# A helical minibinder against hypoxanthine-guanine phosphoribosyltransferase

The starting design is a 68-residue, three-helix minibinder that lays its first two helices against a helix and adjoining loops of hypoxanthine-guanine phosphoribosyltransferase from Pseudomonadota. All structures and binding effects described here come from computation rather than experiment.

Target sequence: MLNEIEQVQKNAQLLHSEAEVEAAIDVMAEKINASLASLNPIILCVMNGGIVTAGKLMTKLNFPLTLDAINVSRYGNETRGSTINWLQKPGSDLKNRAILIIDDILDEGLTLEAIYQYCQEQGANQVYSAVLIDKQINKPKPVQADFIGFSVADHYLYGYGMDYKGYLRNAAGIYACA

Starting binder sequence: MSEEARRRIRAGELADVMQKVIEERLPDQPSEIRAEAYRELVRLARDATLTPEEAVEKLEAFVERLLQ

Folding the sequences together gives this model.
Amino acid sequence: MLNEIEQVQKNAQLLHSEAEVEAAIDVMAEKINASLASLNPIILCVMNGGIVTAGKLMTKLNFPLTLDAINVSRYGNETRGSTINWLQKPGSDLKNRAILIIDDILDEGLTLEAIYQYCQEQGANQVYSAVLIDKQINKPKPVQADFIGFSVADHYLYGYGMDYKGYLRNAAGIYACA
Amino acid sequence: MSEEARRRIRAGELADVMQKVIEERLPDQPSEIRAEAYRELVRLARDATLTPEEAVEKLEAFVERLLQ
Repeated sequence: MLNEIEQVQKNAQLLHSEAEVEAAIDVMAEKINASLASLNPIILCVMNGGIVTAGKLMTKLNFPLTLDAINVSRYGNETRGSTINWLQKPGSDLKNRAILIIDDILDEGLTLEAIYQYCQEQGANQVYSAVLIDKQINKPKPVQADFIGFSVADHYLYGYGMDYKGYLRNAAGIYACA
Repeated sequence: MSEEARRRIRAGELADVMQKVIEERLPDQPSEIRAEAYRELVRLARDATLTPEEAVEKLEAFVERLLQ
């Protein structure tokens, strides 16, 4: 495994340096401050990918907010409708609240769609989402994010929360695997 | 709606416009150059002495200097 991780890093291409990503997160924070400052939102960090983005955004949000987490997974390549495994639902009461979902990447959008539906079913007032990466793929997505750091071509990505087989979430930049 | 709330909404819209300028004019530039542009965006968006039009014009000039 560690030899494989070393080879992945050696062959990867840096798409966005740490400096660029940090500056883009600052821009995202400005837009979130503008949109959500009066709403007292609950931040829902999508575990574990959203941890880095949520942590870096929160200290730049200049309004009252609370933090909770949500953890969902999909099994394999199978996309039979709502095949979503709910590992952790938020403990917060979402009724009549504004919600900001934070994740690292919007890929096919099935996970984010399920989280939107969950929030709506729980009676949330308004539901927003922020992703560091919106991946350009060759098919329509069921949802779009409200706040996006970068749009990126359809690569396997790691860094800033995005992993390779559980590794490399801590890479300080956005990398594309070969 | 308070005047402060209106200013925040305008600032968010301004940041969107300015980000589009960066993405349209610097799509293939090095990360260091793009980072400079995004940092200038934030500085200009926070400058209360500027109208939105003035902030966009200053960003456009800054981006043009980065391309030289």

On binder helix 1, Arg8 rests against target Ala37, while Ala15, Asp16 and Gln19 gather around target Lys31. On helix 2, Ser31, Arg34 and Ala35 meet the target near its Ser17 and Glu20. Binder Tyr38, Leu41 and Val42 cover a patch around target Val27, and binder Arg46 forms a salt bridge with target Glu30. Each variant is made from the incumbent, the best design so far, and compared with it.

## Helix 1 and the target helix

R8A+D16G+R34K is predicted to weaken binding. The variant has no reliable placement on the target, so only the old contacts can be read. The swaps remove the side chain that leans on target Ala37 and the carboxylate paired with target Lys31, and they reshape the cation paired with target Glu20. Any of these could be responsible.

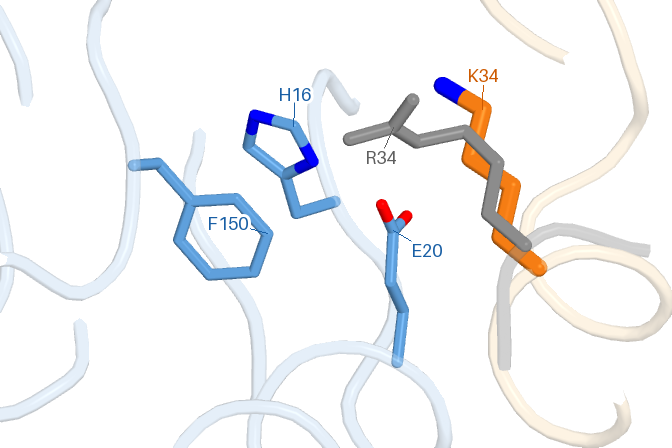
R34K is shown near target His16, Glu20 and Phe150, with the old side chain in gray, the new one in orange and target residues in blue. Here and below, any dashes link polar atoms that lie close in one sampled model; the text goes by what most predictions agree on, which may be fewer bonds.

R8I+L41F ranks far lower than the starting design. Binder Arg8 and Leu41 originally touch target Ala37 and Val27, respectively, but where the variant sits is uncertain. Isoleucine may lack the reach of arginine, or phenylalanine may crowd the space beside target Val27.

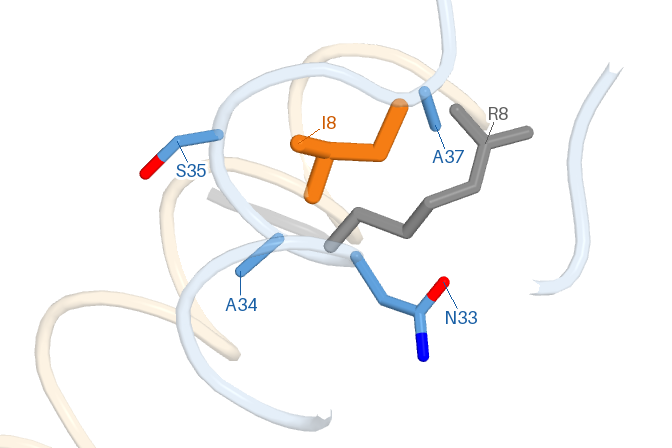
R8I is shown beside target Asn33, Ala34, Ser35 and Ala37.

D16Y+V21M is predicted to strengthen binding greatly and becomes the incumbent. Binder Tyr16 gives up the salt bridge to target Lys31 and lies against that residue instead, as an aromatic ring can along a lysine's carbon chain. Binder position 21 makes no lasting target contact before or after, though methionine might improve packing within the binder. The gain cannot be assigned to either swap alone.

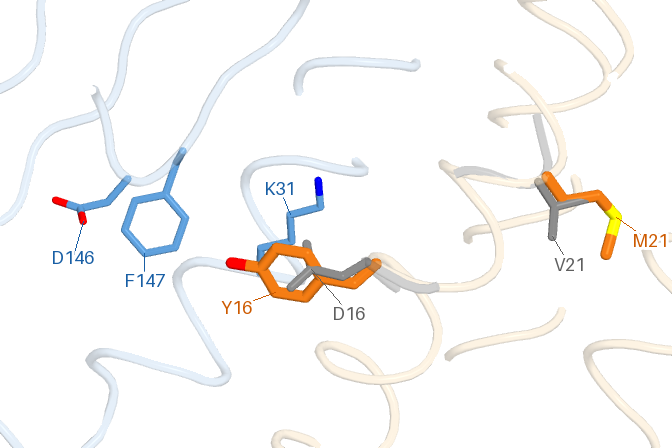
D16Y+V21M is shown with target Lys31, Asp146 and Phe147.

## The two ends of the target helix

R8E+E32A is a far poorer predicted binder. In the incumbent, Arg8 lies against target Asn33 and Ala37 and hydrogen-bonds to the backbone of target Asn62, while binder Glu32 hydrogen-bonds to target Ser17. Glutamate cannot replace arginine as a donor, and alanine has no polar side chain. Disturbing both ends of the interface may explain why no dependable binding mode emerges.

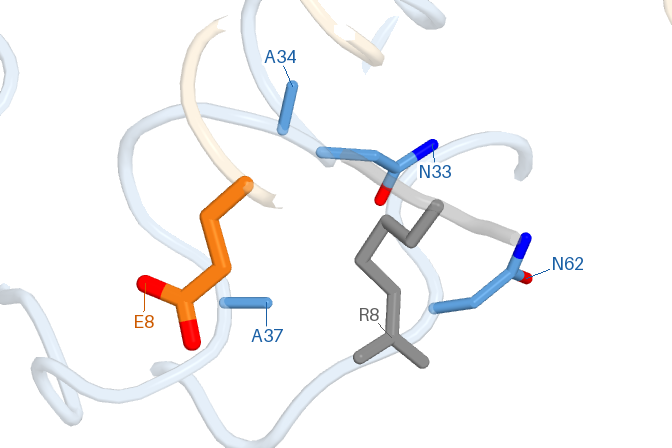
R8E is overlaid on the earlier design's pose, near target Asn33, Ala34, Ala37 and Asn62.

S31R+E32L+R39W is predicted to be strongly deleterious. Binder Ser31 hydrogen-bonds to target Ser17 and Glu20, Glu32 also bonds to that serine, and binder Arg39 only grazes target Ala19 and Ala23. The variant cannot be placed with confidence, but a long arginine and a nonpolar leucine seem poorly suited to this close polar network.

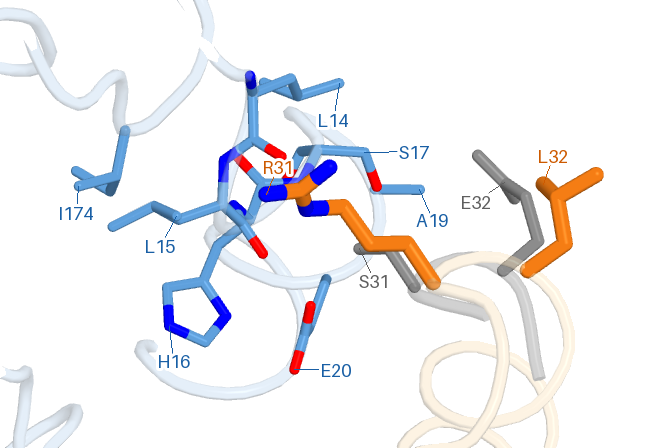
S31R+E32L is overlaid on the earlier design's pose, among target residues including His16, Ser17, Ala19 and Glu20.

S31T+L59F ranks higher, and both swaps are carried forward. Binder Thr31 keeps the hydrogen bonds to target Glu20 and Ser17, including the latter's backbone, while its packing shifts from the glutamate to the serine. Binder Tyr38 also picks up contact with target Ala24. Threonine's added methyl group may give a closer fit, although Phe59, away from the target on binder helix 3, could contribute through the fold.

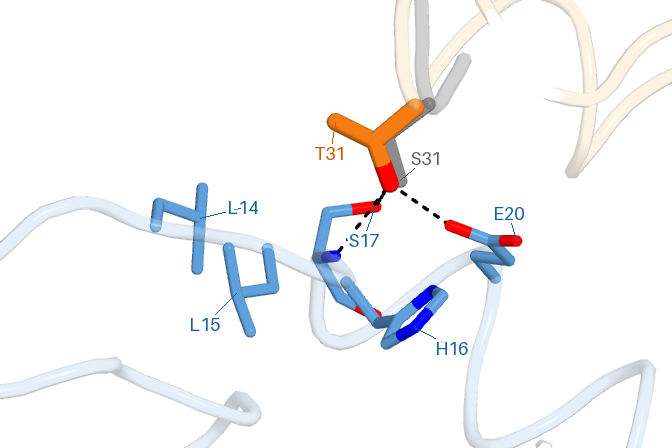
S31T is shown with target Leu14, Leu15, His16, Ser17 and Glu20.

G12Q+R39Q is predicted to weaken binding sharply. Binder Gly12 scarcely reaches the target, whereas Gln12 presses on target Lys31 and Ala34 and hydrogen-bonds to target Ser35. Binder Arg8 and Thr31 gain contacts with target Ala34 and His16, respectively, and position 39 stays marginal. These added contacts do not explain the loss; one possibility is that glycine lets the helices approach without strain.

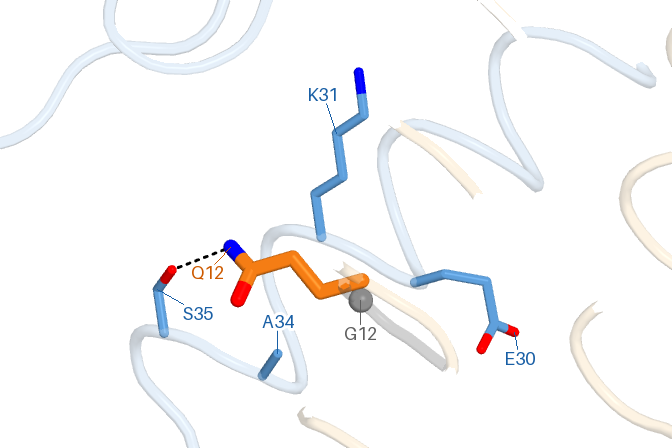
G12Q is shown facing target Glu30, Lys31, Ala34 and Ser35.

## The periphery and the contact with target Lys31

I33T+T49S is predicted to be beneficial and becomes the incumbent. Neither binder position 33, on helix 2, nor position 49, in the following loop, holds a persistent target contact before or after. The contacts therefore offer no explanation, and an effect on the binder's own shape is only a conjecture.

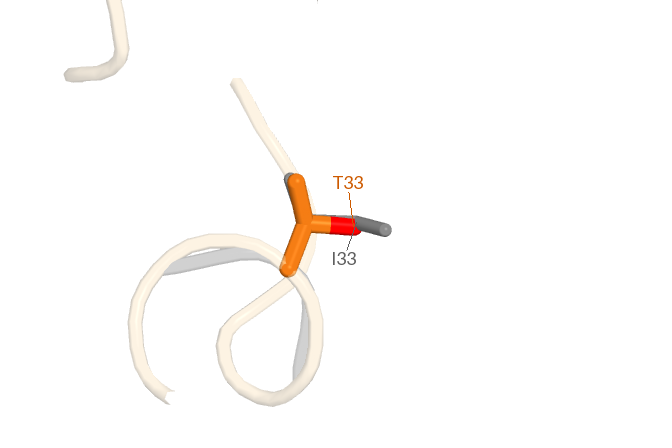
I33T is shown with no target residue close enough to draw.

Y16D+E57R+K58A is predicted to be about neutral, so the incumbent stays. Binder Asp16 restores the salt bridge to target Lys31 while still lying against it, and the two helix 3 swaps are out of contact. Unless those swaps mask a difference, aspartate and tyrosine serve similarly here, which cautions against crediting the earlier gain to tyrosine.

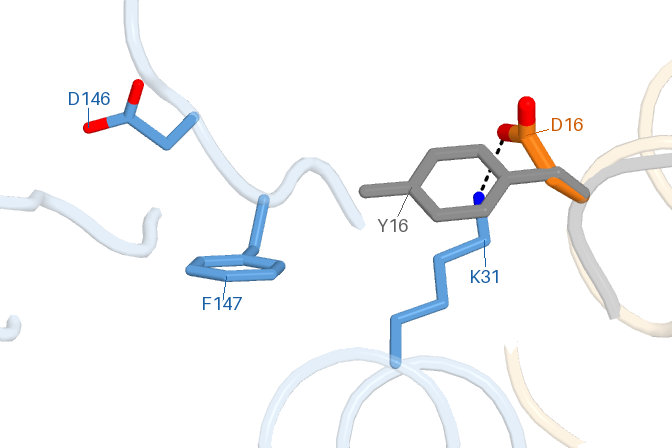
Y16D is shown with target Lys31, Asp146 and Phe147.

Y16D+P27A+L41A is a better predicted binder, and all three swaps are kept. Binder Asp16 again pairs with target Lys31, Ala41 gives up leucine's contact with target Val27, and binder loop position 27 stays off the interface. Binder Gln19 and Val42 now meet target Val27, and Gln19 gains a hydrogen bond to the backbone of target Ile148, while binder Ala15 eases away from target Lys31. A smaller residue at position 41 may let the helices settle differently, but that swap is not isolated.

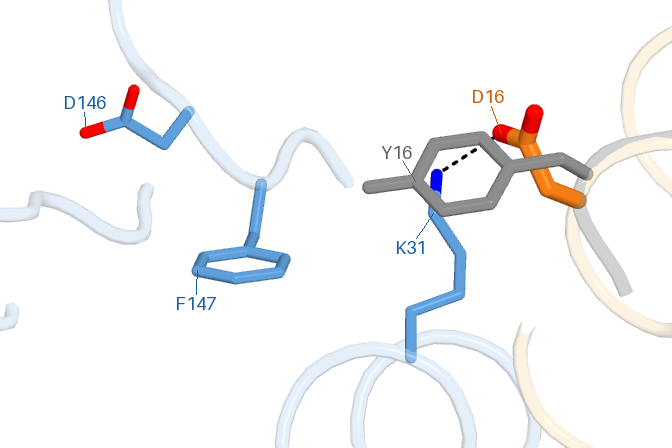
Y16D is shown near target Lys31, Asp146 and Phe147.

## The patch around target Val27 and its flanks

R8M+A15I ranks far lower than the incumbent. Binder Met8 still touches target Asn33 but lacks arginine's contacts with target Ala34 and Ala37. Binder Ile15 presses on target Val27, Glu30 and Lys31, which alanine only brushes, while binder Gln19 loses both target Val27 and its bond to the Ile148 backbone. The branched side chain may displace the glutamine, and the reduced contact at position 8 may add to the cost.

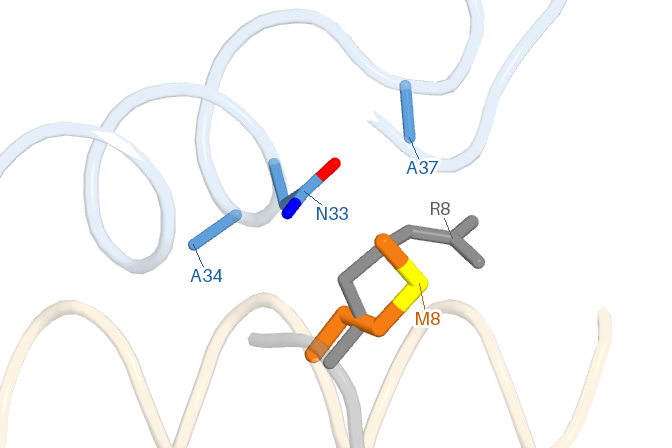
R8M is shown beside target Asn33, Ala34 and Ala37.

For A35M+V42F+R46T, the predicted effect is strongly deleterious. In the incumbent, Ala35 fits against target Ala19 and Glu20, Val42 against target Asp26 and Val27, and Arg46 pairs with target Glu30. The variant's position is unresolved, but extra bulk at two close-fitting sites and removal of the positive charge are plausible causes.

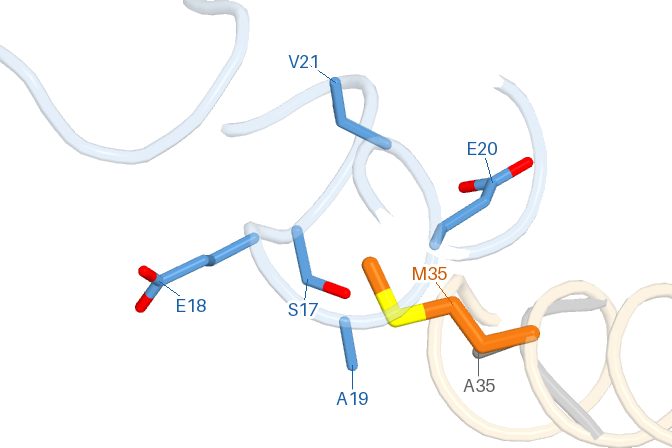
A35M is overlaid on the earlier design's pose, alongside target Ser17 through Val21.

D16L+A35G+Y38L is predicted to weaken binding greatly. Binder Tyr38 spans target Glu20, Ala23, Ala24, Val27 and Phe150, whereas leucine reaches only the alanines. Binder Gly35 makes just glancing contact, and Leu16 touches target Lys31 without a salt bridge. Hydrogen bonds from binder Gln19 to target Ile148 and from binder Glu32 to target Ser17 also disappear. The loss probably reflects both thinner packing and missing polar bonds.

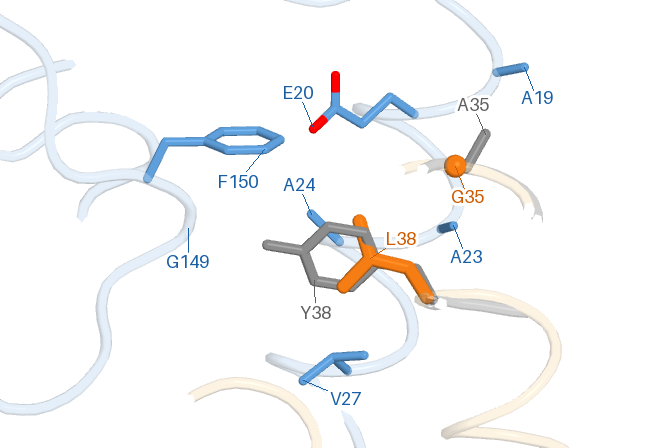
Y38L+A35G is shown with target residues including Glu20, Ala23, Ala24, Val27 and Phe150.

D16N+V42Y is a poorer predicted binder. Binder Asn16 remains against target Lys31 but has no charge to pair with it. Binder Tyr42 keeps target Asp26 and trades target Val27 for Glu30, and binder Gln19 also loses touch with that valine. Either the missing salt bridge or poorer cover of the nonpolar patch could account for the result.

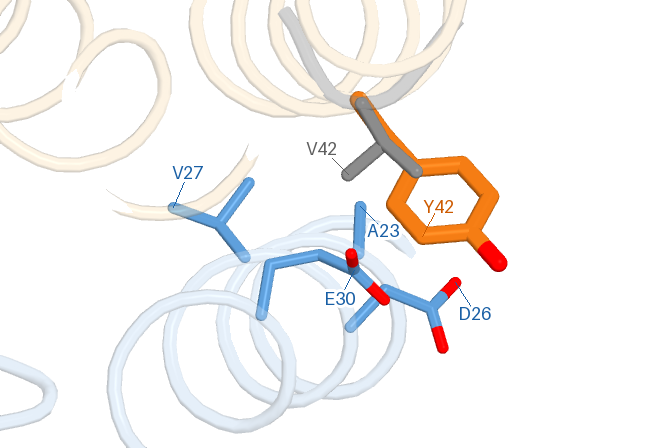
V42Y is shown with target Ala23, Asp26, Val27 and Glu30.

## Polar edges and the binder's outer positions

I9V+Q19N ranks far lower. Binder Ile9 only skims target Ala34, but Gln19 rests on target Val27 and hydrogen-bonds to target Lys31 and the backbone of Ile148 and Gly149. With no trustworthy pose for the variant, the new contacts are unknown. Asparagine carries the same amide on a shorter chain, so inadequate reach is a likely, though unproven, cause.

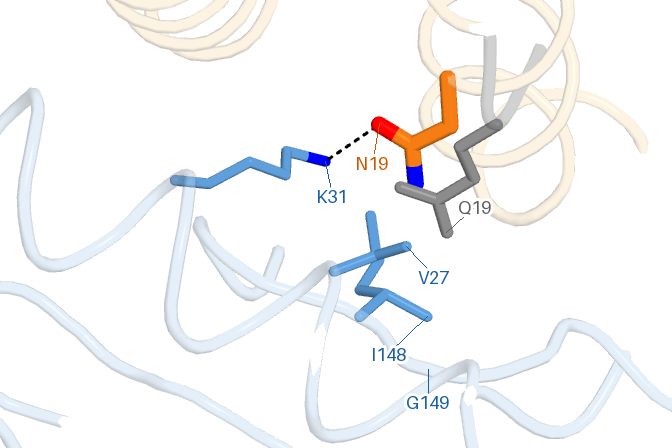
Q19N is shown with target Val27, Lys31, Ile148 and Gly149.

G12V+T31L+R46N is a much poorer predicted binder, with no well-defined position on the target. Leucine lacks the hydroxyl with which binder Thr31 engages target Ser17 and Glu20, and asparagine cannot form the salt bridge to target Glu30. Valine also adds bulk at binder position 12, where glutamine earlier accompanies a large loss. All three may contribute.

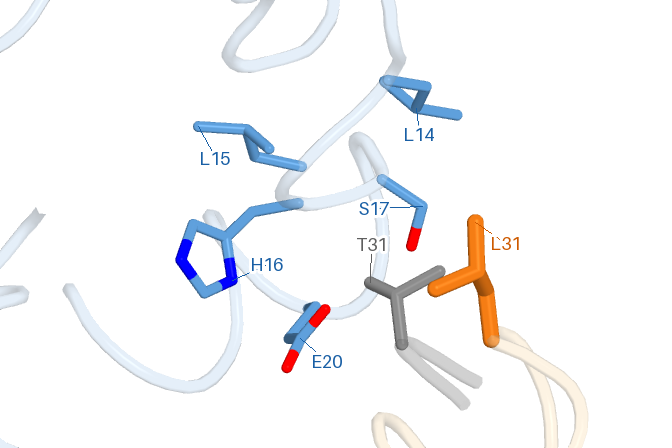
T31L is overlaid on the earlier design's pose, near target Leu14, Leu15, His16, Ser17 and Glu20.

S49T+K58E leaves predicted binding essentially unchanged, and the incumbent is retained. Both binder positions stay clear of the target, consistent with a neutral result. The return to threonine at position 49 hints that the serine matters little, although K58E could conceal an effect.

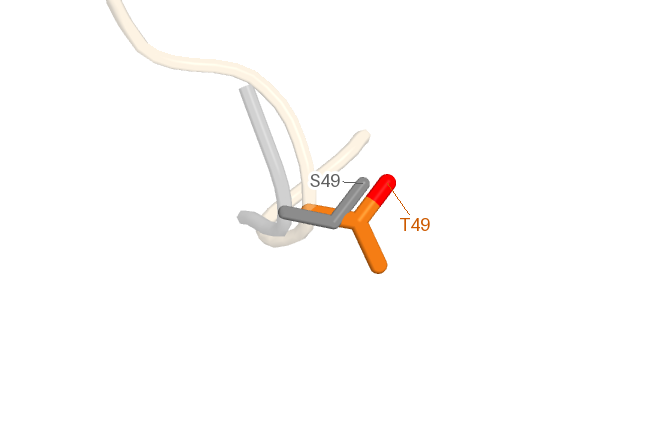
S49T is shown with no target residue within drawing range.

## The whole interface

The best design overall carries V21M+P27A+S31T+I33T+L41A+T49S+L59F. It ranks far higher than the starting design, and its interface is predicted with confidence. Of the changed residues, only Thr31 is in steady contact with the target, which suggests that some of the gain is indirect.

Final binder sequence: MSEEARRRIRAGELADVMQKMIEERLADQPTETRAEAYREAVRLARDASLTPEEAVEKFEAFVERLLQ

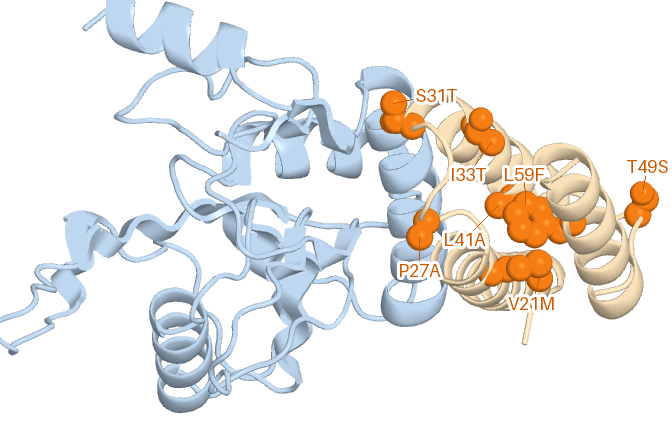
The final complex is shown with the target in pale blue, the binder in pale orange and side chains that differ from the start as orange spheres.

Because every variant combines swaps, preferences at single positions remain inferences. At the center, the predictions favor a broad aromatic residue, binder Tyr38, over target Ala23, Ala24, Val27 and Phe150, flanked by the binder's compact Ala35 and Val42.

Around that center, they favor polar side chains of suitable reach: a small hydroxyl-bearing residue at binder position 31 for target Ser17 and Glu20, Glu32 for the same serine, and Gln19 for target Lys31 and the Ile148 and Gly149 backbone. Binder Arg34 and Arg46 pair with target Glu20 and Glu30, respectively, and binder Arg8 stretches across target Asn33, Ala34 and Ala37. Binder position 16 can meet target Lys31 with either aspartate or tyrosine.

The predictions disfavor variants that enlarge binder positions 12, 15, 35, 41 or 42, shorten Gln19, trim Tyr38, remove the hydroxyl at position 31 or replace Arg8, Arg34 or Arg46. They favor small side chains where the helices approach closely, even where a larger one would touch more of the target.